# Nanobody variants against a DUF2004 domain-containing protein

The target was a DUF2004 domain-containing protein from Rhodobacterales.

Target sequence: MSNDEYETTAREAIKSLIGKPEGEDNVTLFLEHHLAELEPEYFSSTYGSTTPEATQIVDSLVFVHSWSSEDDGTVDVFDFSLPGSVTDYLLSVRFSGDEVKEISMES

Starting nanobody, numbered sequentially along the chain: QLQLVESGGGLVQAGGSMRLSCAASGTISGYAVGWHRQAPGKQRELVAKIRYSYPIYDDSVKGRFTISRDNTKNTVYLQMNSLKVEDTAVYYCAAREMRGFGPEYWGQGTQVTVSS

Folding the sequences together gives this model.
């Protein structure tokens, strides 16, 4: 897979966890933390609402960087965060081959 | 409770080099570990952080500073080259578990003074 295909697959995987039990320790945790901790003005200026829908926030995630979780040079982790550099927290998507293996909230 | 102890600070001339160490009281392999600095009268700022083997740097230090970790010694290093007077600060080591939320642990700091 190309890097663009990995990014697309990762974004789809993140979005698929909205409202799911499997997202409670990653996507939902990330969303709830930032809705609670960031200034309402960030959300109104970015999304047009101080209480944006989860899908709006997830659709707005920016790619930050990719890296190899092993020292073999194989890039398998793709990191995403909120637009505007307002947080050090990331949603990290780790691949095994072409498949998403894990999504985690990391700092 | 993770405890962090910084060492290696001191006085150095501009253009010189210095290596800081952050020794942890326990296993750090699951932690993001970073160096922050605070100059007199300024707010503390992130200098470098390492997650697993992946480093990130503040733009002011890119190409001059290198962060690295040795998980077998529970130690993180900051190699500082081409030092400038502006790098003068107290340098603090900080660590937080990478996954989820958790407390951030801080060392007591080590003074770095760069003289012209």
């Amino acid at each position: 897979m190309s890097n663009d295909e990995y990014e697309t697959t990762a974004r789809e995987a993140i979005k698929s966890l909205i409202g799911k039990p499997e997202g409670e320790d990653n996507v939902t945790l990330f969303l709830e933390h930032h809705l609670a901790e960031l200034e309402p003005e960030y959300f109104s200026s970015t999304y047009g609402s101080t209480t944006p829908e989860a899908t709006q926030i997830v659709d707005s995630l920016v790619f930050v960087h990719s890296w190899s979780s092993e020292d073999d040079g194989t890039v398998d982790v793709f990191d995403f965060s909120l637009p505007g550099s307002v947080t050090d927290y990331l949603l990290s998507v780790r691949f095994s081959g072409d498949e998403v293996k894990e999504i985690s909230m990391e700092s | 409770q993770l405890q962090l102890v910084e060492s290696g600070g001191g006085l150095v001339q501009a253009g010189g080099s210095m290596r800081l160490s952050c020794a942890a009281s326990g296993t750090i392999s699951g932690y993001a570990v970073g160096w922050h600095r605070q100059a007199p009268g300024k707010q503390r700022e992130l200098v470098a952080k390492i997650r697993y083997s992946y480093p990130i740097y503040d733009d002011s230090v890119k190409g001059r500073f290198t962060i690295s970790r040795d998980n077998t010694k529970n130690t993180v290093y900051l190699q500082m080259n081409s030092l400038k007077v502006e790098d003068t600060a107290v340098y603090y080591c900080a660590a937080r578990e990478m996954r989820g939320f958790g407390p951030e642990y801080w060392g007591q700091g080590t003074q770095v003074t760069v003289s012209s």

All structures and outcomes described here were predicted by a model, and none was measured in an experiment.

## CDR2 and the CDR3 loop

The first variant changed S to V at position 53, in the binder's CDR2, where serine had only grazed target D71. It ranked lower than the starting design, which remained the current lead. The model could not place the variant with confidence, and so faint an original contact did not explain the loss.

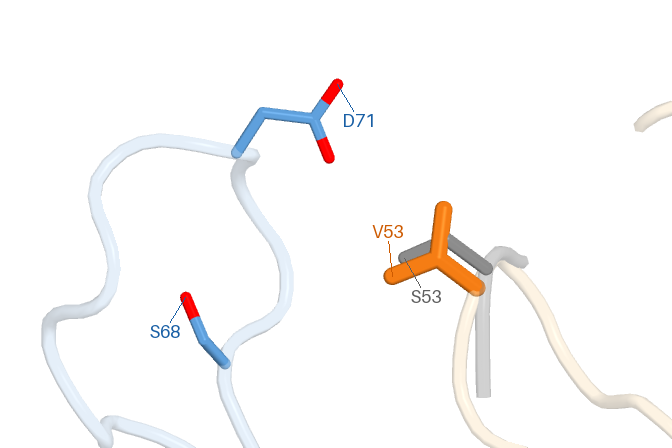
S to V at position 53 near target S68 and D71, with the old side chain in gray, the new one in orange and target residues in blue. In every panel, a dashed line is a polar contact in that particular model; the text counts only contacts that most of the models share.

Next came M to K at position 98, in CDR3, where the methionine's backbone had hydrogen-bonded to the backbone of target S107. Predicted binding was weaker, and the mutation was dropped. No reliable pose emerged. Since lysine can make the same backbone bond, its charged side chain was the likely problem.

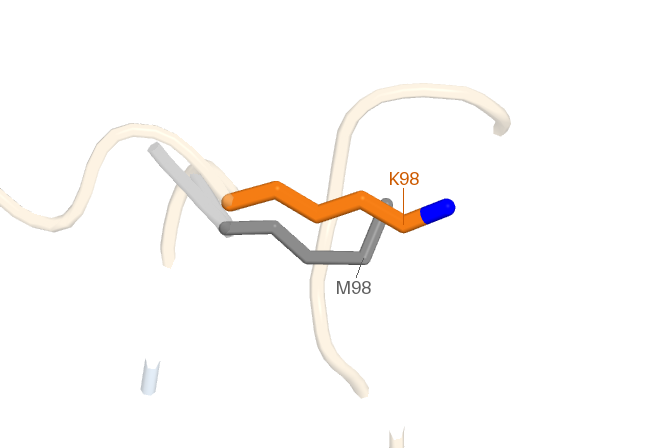
M to K at position 98, with the variant laid onto the earlier design's pose and no target residue near enough to draw.

The following variant combined S to T at position 53 with F to P at position 101. S53 had brushed target D71, while F101 had rested against target L29, H33, Y89 and M105. This variant ranked far higher and became the current lead. T53 made no consistent contact, and P101 still met target L29, H33 and M105. New hydrogen bonds joined binder R96 to target S107 and the backbone of binder G102 to target Y89. Proline restricts the backbone and may have held CDR3 in a favorable shape, although neither mutation was tested alone.

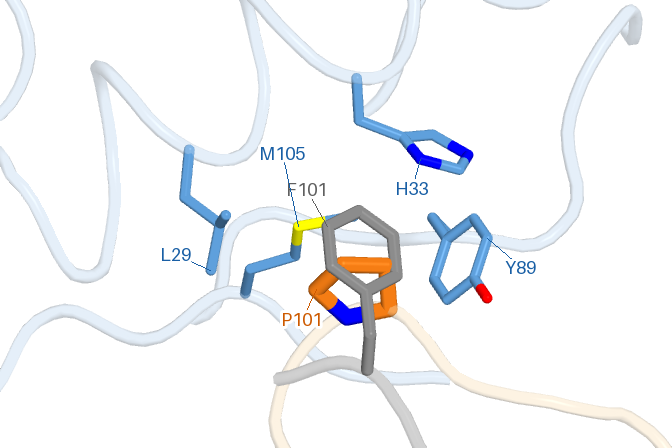
F to P at position 101, with target L29, H33, Y89 and M105.

On this new lead, G to S at position 100 altered a residue whose backbone had hydrogen-bonded to that of target M105. Predicted affinity decreased sharply, so glycine stayed. The model found no convincing pose. Pairing so closely with the target's strand may require glycine's small size or its unusual range of backbone angles.

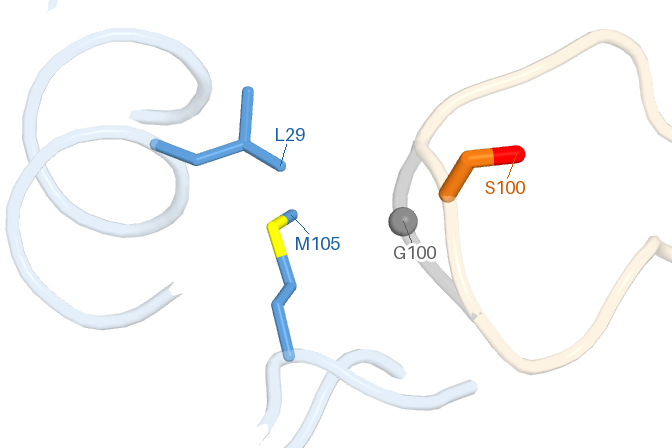
G to S at position 100, beside target L29 and M105.

## Around target W67 and the C-terminal residues

Y to K at position 52 replaced a ring that had lain against target W67 and hydrogen-bonded to target E106. The variant ranked about level with the current lead, which was kept. K52 only skimmed target W67 and S69, while binder P101 picked up contact with target Y89. The tyrosine's contacts were apparently dispensable, or their loss was offset.

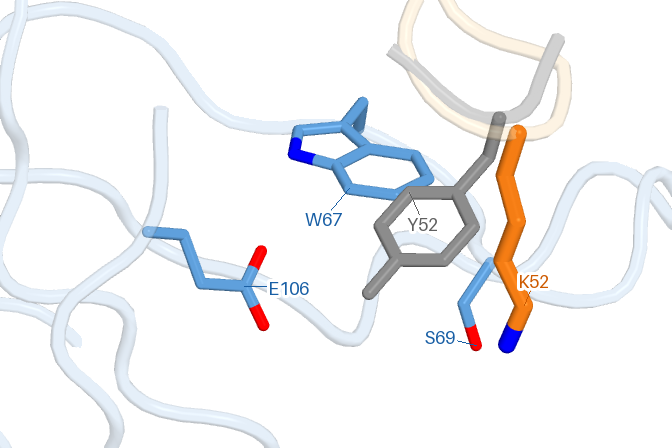
Y to K at position 52, with target W67, S69 and E106.

The next mutation was R to K at position 99. The arginine had formed salt bridges with target E102 and E106 and leaned on target S104 and E106. Predicted binding was essentially unchanged, and R99 was retained. Lysine preserved the salt bridges without the packing, suggesting that positive charge was what mattered beside these glutamates.

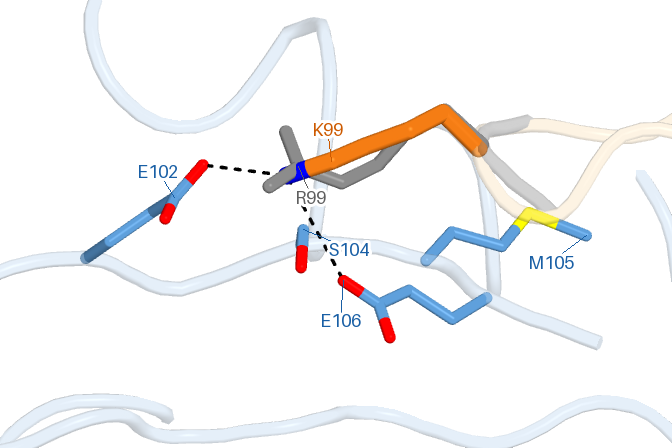
R to K at position 99, with target E102, S104, M105 and E106.

In CDR1, A to S at position 32 added a hydroxyl to a side chain that had scarcely reached target S107. By the model, this variant was more likely to bind, and it became the current lead. S32 hydrogen-bonded to the backbone of target S107, and binder K49 gained a salt bridge with target D88. Meanwhile, binder R51 and R96 lost their hydrogen bonds to S107, and R51 lost its packing there. A small hydroxyl probably suited the polar end of the target chain better than a methyl group did.

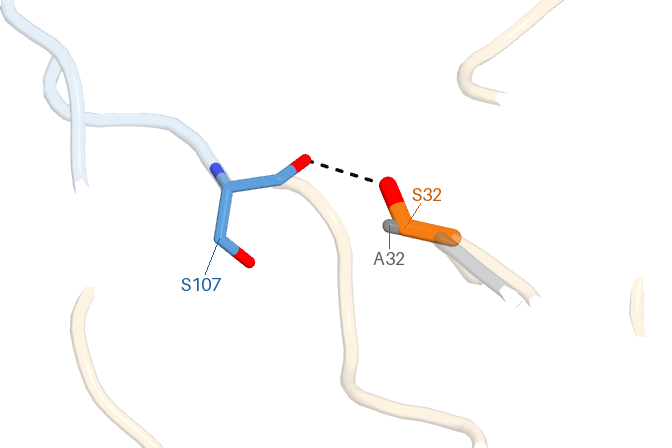
A to S at position 32, next to target S107.

Y to H at position 54 changed a residue that had hydrogen-bonded to target H65 and packed against it and target W67. Predicted affinity stayed about the same, and the lead kept Y54. Histidine held only the contact with W67, so the interaction with H65 seemed to contribute little.

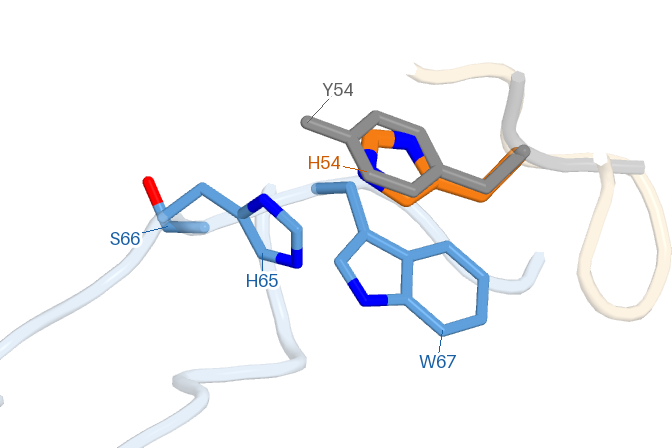
Y to H at position 54, with target H65, S66 and W67.

## The acidic residues and the surface around target M105

One variant paired S to N at position 32 with K to I at position 49. S32 had bonded to the backbone of target S107, and K49 had formed a salt bridge with target D88. The pair ranked far lower and was discarded. N32 kept the backbone bond and also bonded to the S107 side chain, whereas I49 had no stable contact.

Elsewhere, binder R51 gained a hydrogen bond to target S92, and binder R96 and E97 gained contacts with target S107. Binder R96 lost its salt bridge to target D88, binder R99 lost its packing on target E106, and binder E104 no longer sat near the like-charged D88. Crowding at position 32 or lost charge pairing could have been responsible, and the added hydrogen bonds evidently did not compensate.

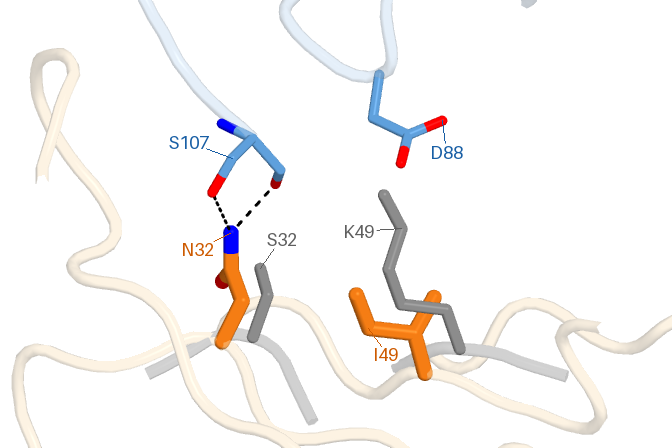
S to N at position 32 and K to I at position 49, with target D88 and S107.

R to S at position 51 was then made together with Y to T at position 52. Both old residues had touched target W67. R51 had also formed salt bridges with target D79 and E106, and Y52 had packed against and hydrogen-bonded to E106. Predicted binding was much weaker, and neither mutation was kept. The model gave no dependable pose. Because position 52 had tolerated lysine, losing the arginine was the likelier cause, though this variant could not separate the two.

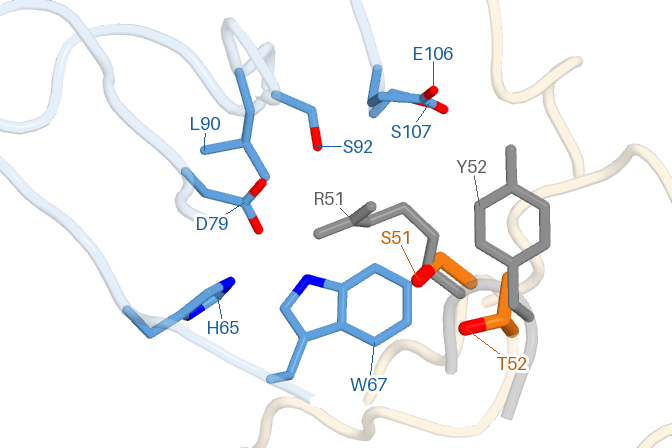
R to S at position 51 and Y to T at position 52, with target residues including W67, D79 and E106.

Another variant carried G to S at position 100 and P to F at position 101. G100 had paired with the backbone of target M105, and P101 had sat against target L29, H33, Y89 and M105. The model judged it far less likely to bind, leaving the current lead in place. S100 lost the backbone bond and merely grazed target Y89 and M105, while F101 kept the proline's contacts and added target H34.

Binder R51 and I56 gained packing on target E106 and H65, respectively, but salt bridges disappeared from R51 to E106 and from binder K49 and R96 to target D88. Serine at position 100 had already been very costly alone, so it may have accounted for much of this result.

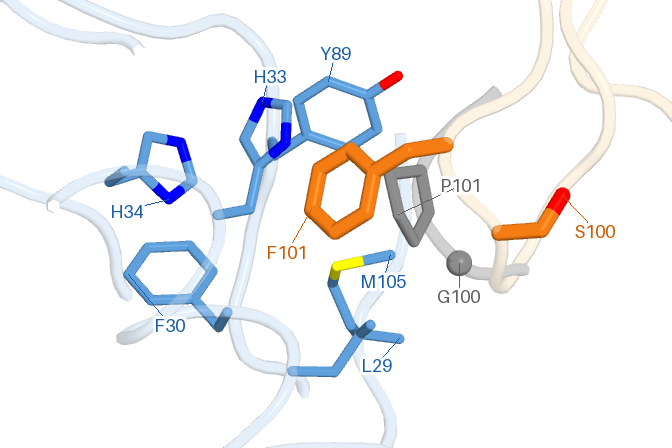
G to S at position 100 and P to F at position 101, with target L29, F30, H33, H34, Y89 and M105.

R to H at position 51 replaced just the arginine that had lain on target W67 and bridged to target D79 and E106. A large decrease in predicted affinity followed, and R51 stayed. H51 packed against W67 and E106 and hydrogen-bonded to E106 and the backbone of target S107, but formed no salt bridge. Binder K49 and R96 also lost their bridges to target D88. A shorter, mostly neutral side chain apparently could not stand in for arginine at this acidic patch.

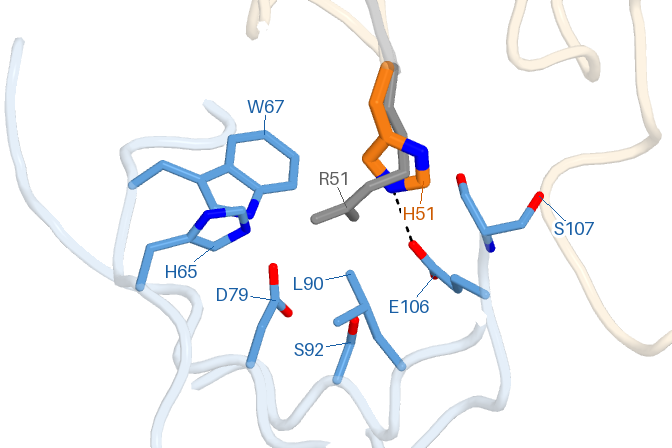
R to H at position 51, with target residues including W67, D79, E106 and S107.

R to F at position 99 exchanged the residue that had paired with the charges of target E102 and E106 and packed against target S104 and E106. It ranked far below the current lead and was set aside. The variant could not be positioned reliably. Taken with the neutral result for lysine, this pointed to a need for positive charge here.

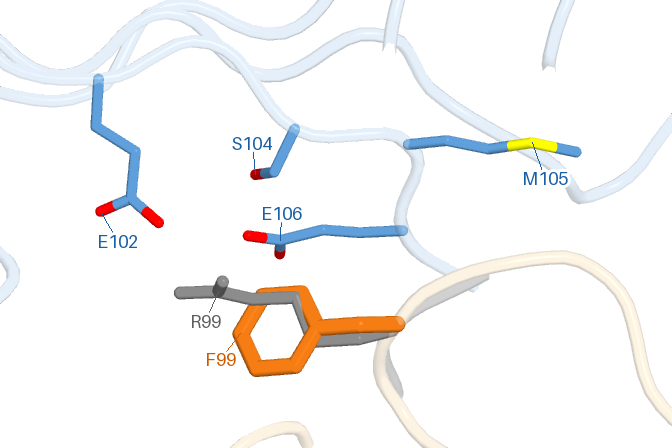
R to F at position 99, with target E102, S104, M105 and E106.

## Target M105 to S107 and the neighboring helix

M to V at position 98 revisited the residue whose backbone had bonded to that of target S107. Predicted binding was stronger, and this variant became the current lead. V98 kept the bond and added packing against target E106. Valine's branched side chain favors an extended backbone, which may have supported the pairing better than flexible methionine or lysine. Binder Y52 lost its hydrogen bond to E106, and binder K49 and R96 lost their salt bridges to target D88, suggesting that these were not essential.

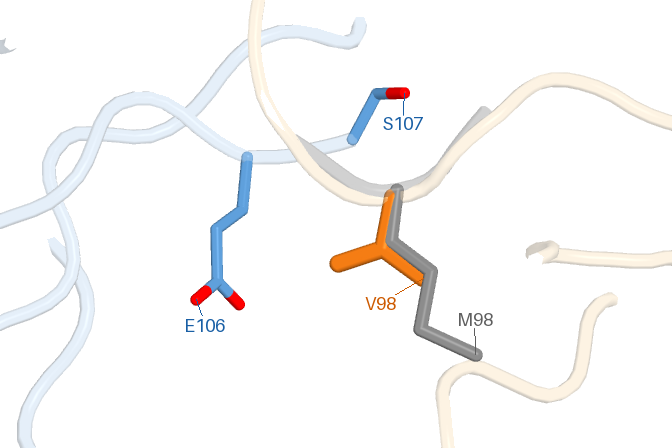
M to V at position 98, with target E106 and S107.

P to W at position 101 put a large aromatic group where proline had touched target L29, H33 and M105. By the model, it was about as likely to bind, and proline was retained. W101 kept those contacts and reached target Y89, while binder R99 lost its salt bridge to target E106. The patch seemed to have room for bulk, but the extra contact brought no net gain.

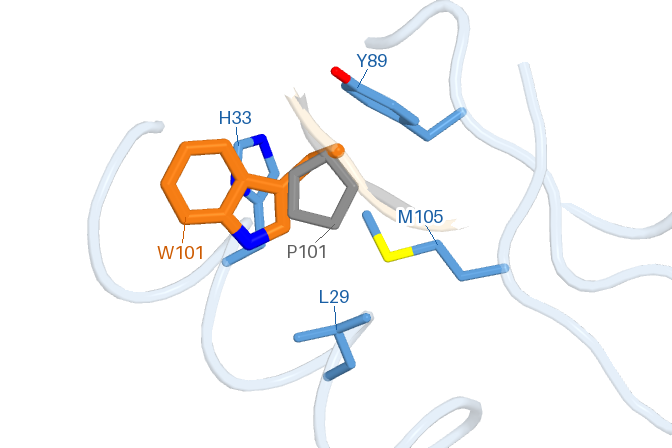
P to W at position 101, with target L29, H33, Y89 and M105.

S to H at position 32 replaced the serine that had hydrogen-bonded to the backbone of target S107. Predicted affinity decreased greatly, so serine stayed. H32 packed against S107 and bonded to its side chain instead, and binder Y54 regained a hydrogen bond to target H65. The ring was probably too large for a site that suited serine, in keeping with the earlier variant containing asparagine.

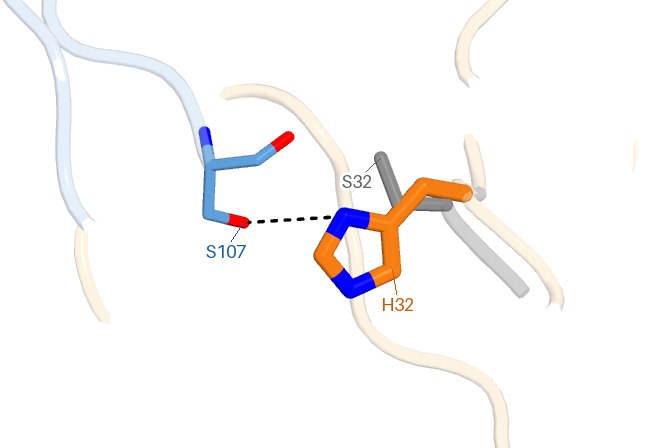
S to H at position 32, next to target S107.

K to Q at position 49 was combined with G to F at position 100. By then K49 only brushed target D88 and S107, while G100 still paired with the backbone of target M105. The variant ranked much lower and was not carried forward. Q49 had no lasting contact. F100 kept the backbone bond and packed against target D25 and L29, but binder G102 lost its backbone hydrogen bond to target Y89. Replacing glycine may have strained the loop, although a contribution from position 49 could not be excluded.

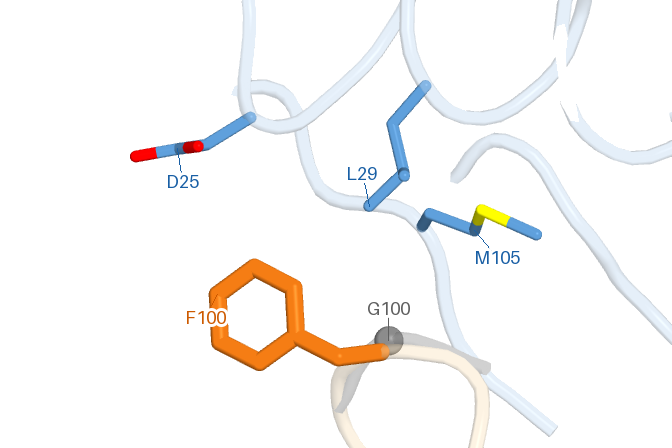
G to F at position 100, with target D25, L29 and M105.

## The whole interface

The best design overall carried A to S at position 32, S to T at position 53, M to V at position 98 and F to P at position 101. It ranked far higher than the starting nanobody, and its interface was predicted with confidence.

Final sequence: QLQLVESGGGLVQAGGSMRLSCAASGTISGYSVGWHRQAPGKQRELVAKIRYTYPIYDDSVKGRFTISRDNTKNTVYLQMNSLKVEDTAVYYCAAREVRGPGPEYWGQGTQVTVSS

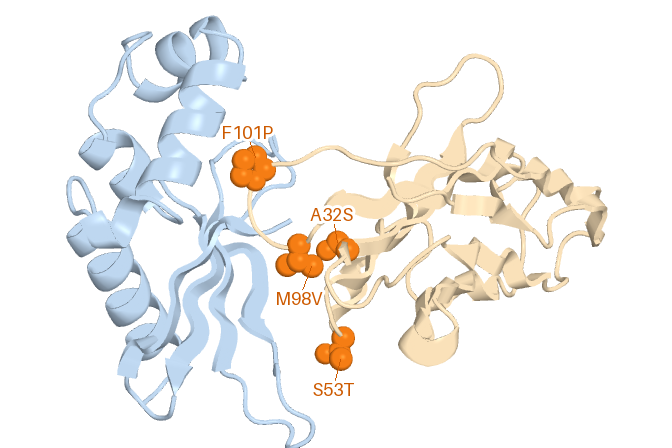
The whole final complex, with the target in pale blue, the binder in pale orange and side chains that differ from the start as orange spheres.

The predictions favored a binder whose CDR3 backbone paired with the end of the target chain, through position 98 to target S107 and position 100 to target M105, with binder R96 and G102 bonding to target Y89. Valine did best of the residues tried at position 98, and glycine at position 100. At position 101, proline and tryptophan covered target L29, H33 and M105 about equally well. The model also favored positive charge facing the target's acidic residues: arginine at position 51 for D79 and E106, and arginine or lysine at position 99 for E102 and E106. Position 32 was best served by a small serine bonding to the backbone of target S107, while positions 52 and 54, beside target W67, were more tolerant.

The predictions argued against replacing binder G100, removing the charge at position 51 or 99, enlarging position 32 beyond serine, or placing lysine at 98 or valine at 53. Extra contacts were a poor guide on their own, since several variants gained them and still ranked far lower.